# A nanobody meets a recombinase domain

The target was a protein from Pseudooceanicola containing a resolvase/invertase-type recombinase catalytic domain, and the sequence used may cover just one domain. The site on it combined beta strands, neighboring loops and a helical face, with aromatic side chains set among polar ones.

Target sequence: MESVIWGYVLTGPGRPSRETQLKVMGYVGADLGNGGTVWEDDLPARATRPQSQLHERNFLLGNLSAGDRVHFASLLCLGVSPQDVDWMLDQLKRKGATVIIHEGIREIDPADDRTGVLEEFEKARRAMHVRRSRAKKRESE

Starting binder, a 113-residue nanobody: DVQLVESGGGLVQPGGSLRLSCAASESNVSSYDMAWYRQGPGEQRELVAVITRVDFPMYADSVKGRFTISRDNAKNMVYLLMSNLRPEDTAVYYCNRLSRGPWGQGTQVTVSS

Computed backbone of the complex, before any changes:
Amino acid sequence: MESVIWGYVLTGPGRPSRETQLKVMGYVGADLGNGGTVWEDDLPARATRPQSQLHERNFLLGNLSAGDRVHFASLLCLGVSPQDVDWMLDQLKRKGATVIIHEGIREIDPADDRTGVLEEFEKARRAMHVRRSRAKKRESE
Amino acid sequence: DVQLVESGGGLVQPGGSLRLSCAASESNVSSYDMAWYRQGPGEQRELVAVITRVDFPMYADSVKGRFTISRDNAKNMVYLLMSNLRPEDTAVYYCNRLSRGPWGQGTQVTVSS
């Protein structure tokens, strides 16, 4: 009857640690209320096939009901590329679920025009890669 | 410290049923989201069913309507009732926590004429 609230953690190259993502979502080892839990995937550095490799994401998507909400620490946790995020939002739309991004405290309705969300995702992804490159240069100096 | 022992597998004809059991020796299964996984010949281990700490069940699309996950917290047991079994359900089945501890030996389910 009541909608379920889920969390999703995506770790991997250039993404925040599991602990950081859980803190941003306010998850402390309990469910997100109303029967939910946090689902998690770790993307290996060389993995480029997210629709087949993010097993817990796929399981979650297959079990969503209309009105469910899925919480993420940041936009970068929705997927690995704008194409993957577009696919992810399409799956959420088909299930009638919504997205909550804790960084910046925003709600995304997957049925809405996603052009701006996808552009924002790509900008964040590029900025993350620049920071990673600069951090590696400082480490090797 | 925590051991999960799977049992109840066997050879069954297509359309048959089996109930798998998962016994926990030390941990309270009620404290975790519990899951069944399976691994077929030459395949990666895949998530089949989850039961959350508040008894909310979830299933892979390939088994929805045929499999039922449940738990008995008093007996510290998790179950997977499998109905209308198909040859593609042939696999070693494993019980584990969703956040993953060590894997047990699993229990073999073979669906064949």
């Amino acid at each position: 009857m009541e909608s379920v609230i889920w969390g999703y953690v995506l770790t991997g190259p250039g993404r925040p640690s599991r602990e950081t993502q859980l803190k941003v979502m306010g998850y402390v080892g309990a469910d997100l209320g109303n029967g939910g839990t946090v689902w998690e995937d770790d993307l290996p550095a060389r993995a480029t096939r997210p629709q087949s490799q993010l097993h817990e994401r796929n399981f979650l998507l297959g079990n969503l009901s209309a009105g469910d909400r899925v919480h993420f620490a940041s936009l970068l946790c929705l997927g690995v590329s704008p194409q993957d995020v577009d696919w992810m939002l399409d799956q959420l739309k088909r299930k009638g679920a919504t997205v909550i991004i804790h960084e910046g405290i925003r709600e995304i309705d997957p049925a809405d025009d996603r052009t701006g969300v996808l552009e924002e995702f790509e900008k964040a992804r590029r900025a993350m890669h620049v920071r990673r490159s600069r951090a590696k240069k400082r480490e090797s100096e | 410290d925590v051991q999960l022992v799977e049992s109840g597998g066997g050879l069954v004809q297509p359309g048959g049923s089996l109930r798998l059991s998962c016994a926990a020796s030390e941990s309270n299964v009620s404290s975790y989201d519990m899951a069944w996984y399976r691994q077929g010949p030459g395949e990666q281990r895949e998530l089949v069913a989850v039961i959350t700490r508040v008894d909310f069940p979830m299933y892979a699309d390939s088994v929805k309507g045929r499999f039922t996950i449940s738990r008995d917290n008093a007996k510290n047991m998790v179950y997977l009732l499998m109905s209308n079994l198909r040859p593609e359900d042939t696999a070693v089945y494993y019980c584990n926590r969703l956040s993953r501890g060590p894997w047990g030996q699993g229990t073999q389910v073979t669906v064949s004429s």

Residues are numbered sequentially along each chain, not by an antibody scheme. All structures here were computed, so every effect on binding is a prediction rather than a measurement.

At the start, the binder's second variable loop, CDR2, supplied much of the interface. Its V50, F56 and M58, together with framework residue L47, covered a hydrophobic patch formed by target V4, W6, W39 and F59. Each variant was built on and compared with the current lead, meaning the best design so far.

## The aromatic patch and the adjoining helix

The first variant replaced V with S at position 50, and predicted recognition of the target deteriorated. The binder's valine had rested against target W39 and F59, whereas the serine variant had no reliable bound pose. A small hydroxyl-bearing side chain was probably a poor cover for two aromatic rings.

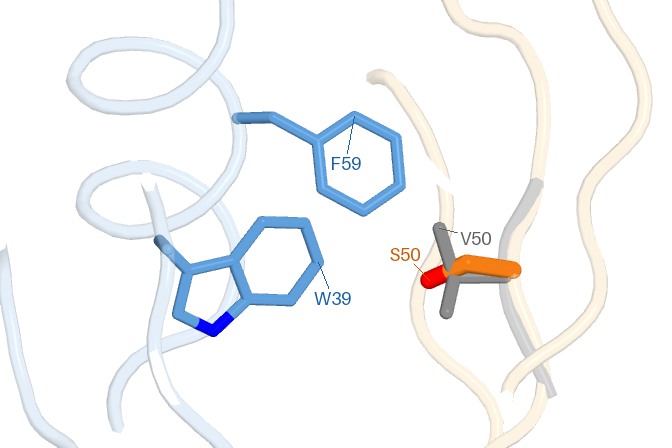
V to S at position 50, overlaid on the earlier pose, with the old side chain in gray, the new one in orange and target W39 and F59 in blue. Dashes in these pictures mark polar contacts in a single prediction; the text follows the consensus of the predictions, so the two can differ.

Given V to I at position 50, the binder was expected to bind worse. Isoleucine preserved the hydrophobic character that suited target W39 and F59, yet the nanobody could not be placed with confidence. One extra carbon may have been more than the space allowed.

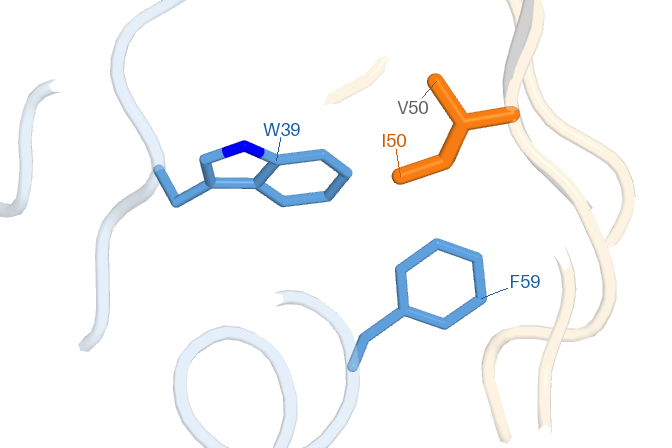
V to I at position 50, overlaid on the earlier pose beside target W39 and F59.

With Y to R at position 59 in place, modelled binding was weaker. Binder Y59 had made a backbone hydrogen bond to target N63, and the variant's pose was uncertain. Arginine has the same backbone groups, so that bond alone did not explain the decline.

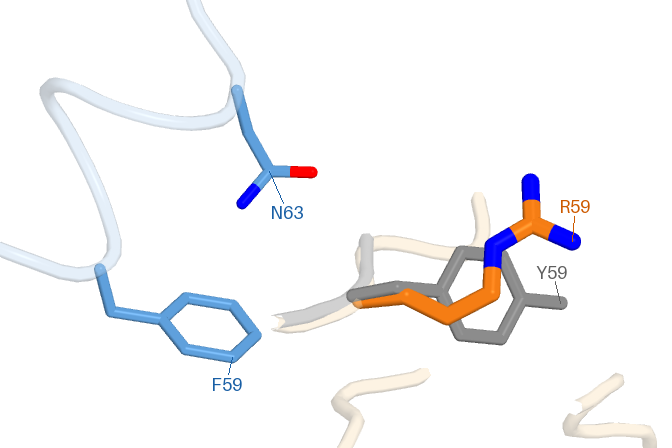
Y to R at binder position 59, overlaid on the earlier pose near target F59 and N63.

When V to T at position 50 was made, predicted recognition declined. No dependable pose emerged to show whether contact with target W39 and F59 survived. Threonine has nearly the shape of valine but trades a methyl for a hydroxyl, which suggested that polarity itself was unwelcome here.

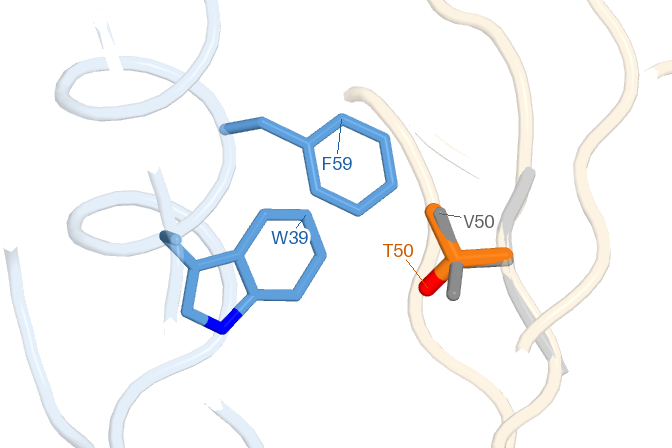
V to T at position 50, superimposed on the earlier pose with target W39 and F59.

A binder given both Y to T at position 59 and L to W at position 98 was predicted to bind less well. In the current lead, Y59 had its backbone bond to target N63, and L98 in CDR3 leaned on target W39. The variant lacked a convincing pose. Tryptophan may have crowded W39, but the effects of the two replacements could not be separated.

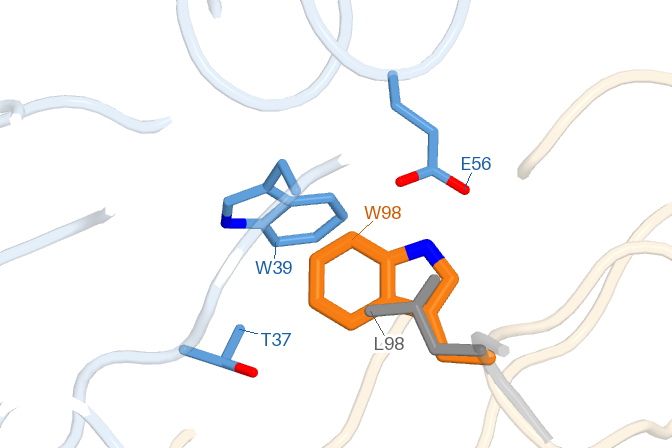
L to W at position 98, overlaid on the earlier pose among target T37, W39 and E56.

## CDR1 and the target loop

With D to Q at position 33, computed binding was poorer. The binder's aspartate had nestled against target T37 and hydrogen-bonded to it, while the glutamine variant had no trustworthy placement. Glutamine can also form hydrogen bonds, so aspartate's shorter reach or negative charge may have mattered.

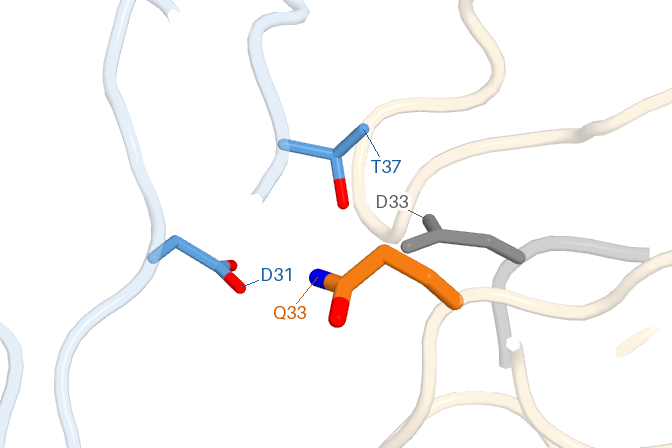
D to Q at position 33, with target D31 and T37.

Making D to F at position 33 reduced predicted recognition. Phenylalanine's side chain could not reproduce the hydrogen bond to target T37, a plausible reason for the decline, and the pose was again unsettled. The starting design remained the current lead.

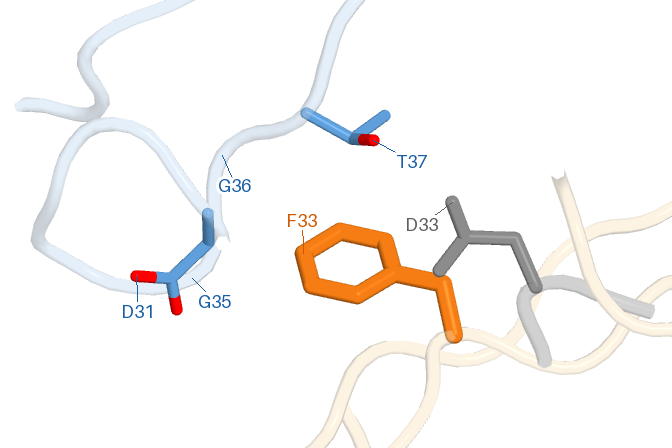
D to F at position 33, beside target D31, G35, G36 and T37.

## The tip of CDR2

Given V to H at position 54, the binder was expected to bind better, and this variant became the current lead. Both valine and histidine lay against target G35, so the contacts offered no clear explanation. Glycine leaves the backbone exposed, and a flat, polar ring may have suited that surface better than a branched hydrocarbon.

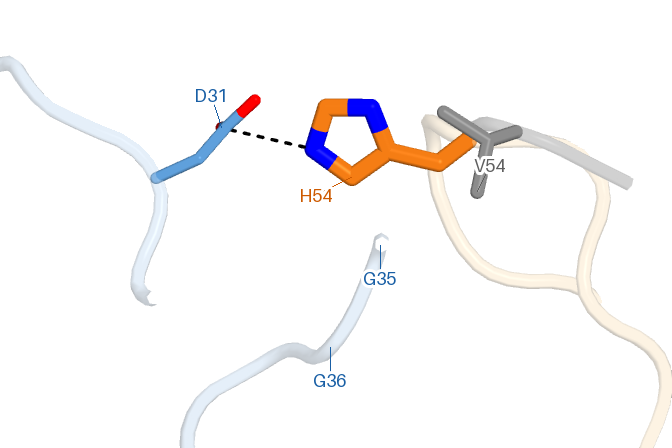
V to H at position 54, near target D31, G35 and G36.

With F to I at position 56 added, modelled binding improved, and the replacement was carried forward with H54. Phenylalanine had touched target V4 and W6. Isoleucine kept V4 but met G35 in place of W6. A smaller aliphatic side chain perhaps let CDR2 settle more comfortably between strand and loop.

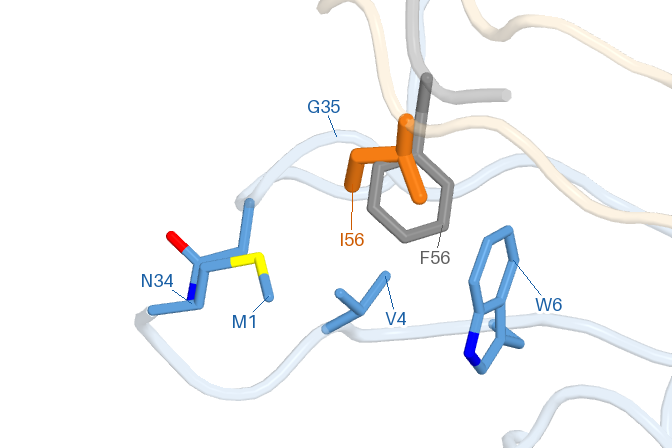
F to I at position 56, with target M1, V4, W6, N34 and G35.

When R to I at position 53 was made, predicted recognition deteriorated sharply. Binder R53 had hydrogen-bonded to target Y27 in the starting design, but in the current lead it only grazed target D31. The isoleucine variant had no reliable pose. So faint a contact did not explain so large a loss, although arginine's charge or its influence on loop shape may have contributed.

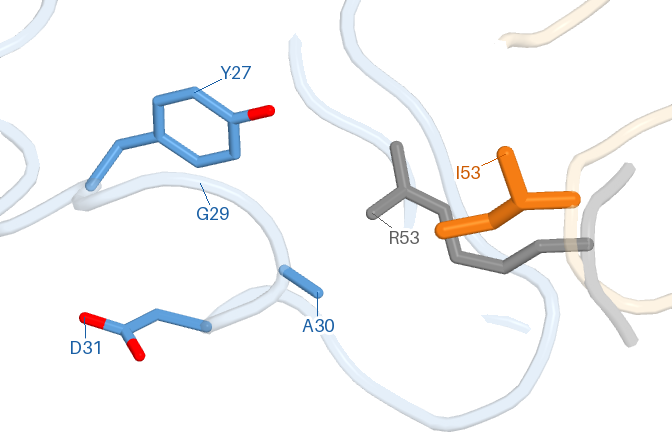
R to I at position 53, near target Y27, G29, A30 and D31.

Given V to I at position 50 together with R to L at position 53, the binder was expected to bind far worse. V50 had sat against target W39 and F59, and R53 had brushed target D31, but the variant could not be positioned confidently. Both positions had already proved sensitive alone, so neither replacement could take sole blame. The current lead kept V50 and R53.

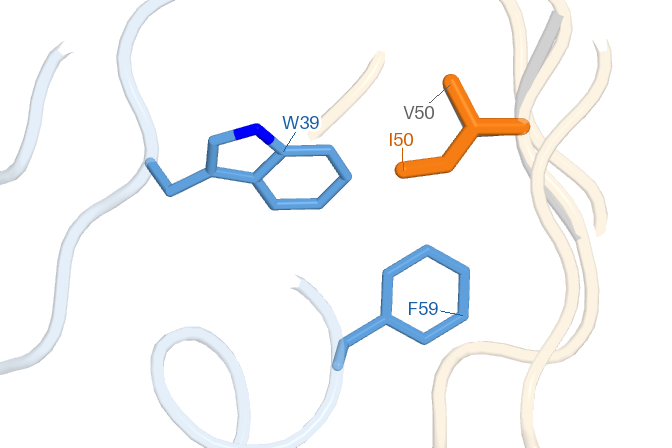
V to I at position 50 in the double variant, overlaid on the earlier pose beside target W39 and F59.

## CDR3 and CDR2 across the strands and helix

With S to Q at position 99 in place, computed binding was stronger, making this the current lead. Serine and glutamine both hydrogen-bonded to target E56, so no new partner accounted for the gain. The longer amide side chain may have reached the carboxylate with better geometry.

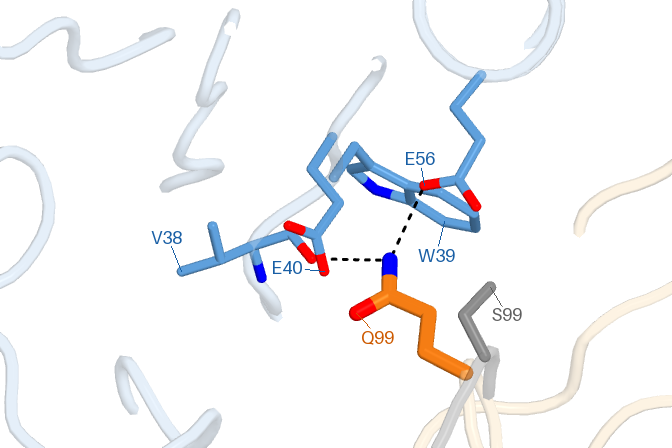
S to Q at position 99, with target V38, W39, E40 and E56.

When I to L at position 56 and L to H at position 98 were made together, predicted recognition improved, and both were kept. Binder L56 touched target V4 and W6, where isoleucine had touched V4 and G35. Binder H98 retained the old leucine's contact with target W39 while also packing against target E56 and hydrogen-bonding to it.

Elsewhere, binder T52 lost a hydrogen bond to the backbone of target G35, and binder M58 lost contact with target L60. Histidine's combination of a ring and polar nitrogens offered a plausible reason for the net gain, but neither replacement was tested alone.

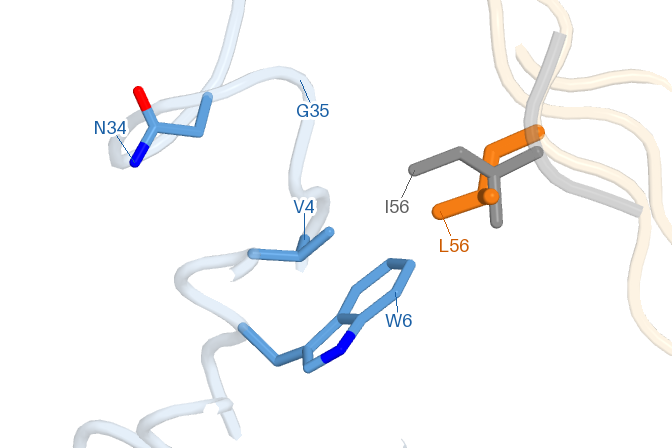
I to L at position 56, beside target V4, W6, N34 and G35.

Given H to S at position 98, the binder was predicted to bind much worse. Histidine had bridged target W39 and E56, whereas serine made no consistent contact with the target. It was probably too short to reach either partner, and H98 stayed.

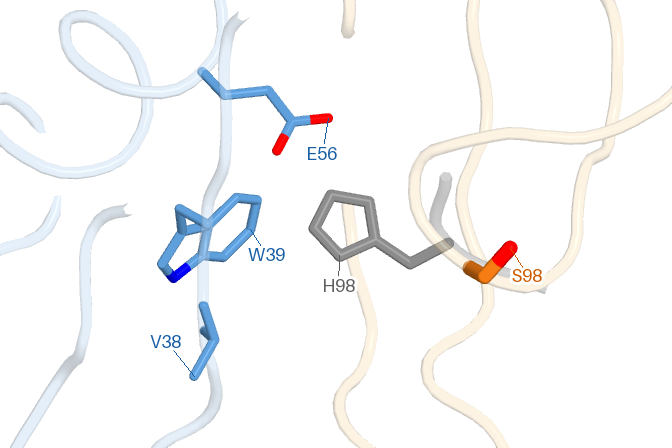
H to S at position 98, with target V38, W39 and E56.

With Y to V at position 59, modelled binding weakened, so the current lead kept its tyrosine. The backbone hydrogen bond to target N63 persisted, leaving the loss unexplained by contacts. The tyrosine ring may have supported the nanobody's own structure, which would also fit the arginine and threonine variants.

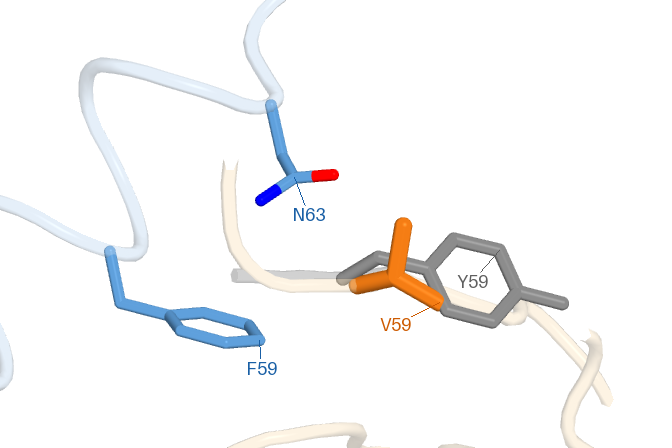
Y to V at binder position 59, near target F59 and N63.

## The assembled interface

The best design overall carried V to H at position 54, F to L at position 56, L to H at position 98 and S to Q at position 99. It was predicted to bind far better than the starting nanobody, although confidence in its modelled interface was only moderate.

Final sequence: DVQLVESGGGLVQPGGSLRLSCAASESNVSSYDMAWYRQGPGEQRELVAVITRHDLPMYADSVKGRFTISRDNAKNMVYLLMSNLRPEDTAVYYCNRHQRGPWGQGTQVTVSS

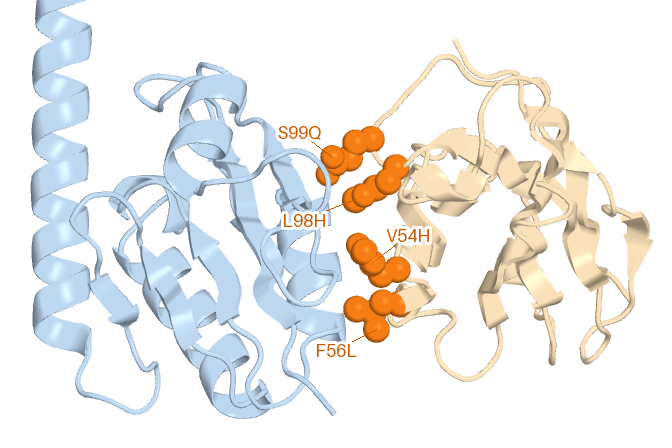
The final complex, with the target in pale blue, the binder in pale orange and side chains that differ from the start as orange spheres.

## What this target wanted from a binder

The predictions favored a closely fitted hydrophobic center. Binder V50 and M58 covered target W39 and F59, with binder L47 and A60 also against F59. Valine outperformed both larger and more polar alternatives at position 50. At position 56, facing target V4, isoleucine did better than phenylalanine, and leucine served in the final design.

Around that center, the predictions favored side chains able both to pack and to hydrogen-bond. In the final model, binder D33 met target T37, while binder H54 lay on target G35 and bonded to D31. Binder H98 and Q99 both bonded to target E56, resting on target W39 and E40 respectively.

The models argued against shrinking H98 to serine, or exchanging D33 for glutamine or phenylalanine. They also favored keeping R53 and Y59, whose apparent importance exceeded their visible contacts. Like charges remained close at two spots, binder K64 near target K95 and binder R100 near target R18. No variant tested whether relieving them would help, and replacing K64 could cost its modelled hydrogen bond to the backbone of target G62.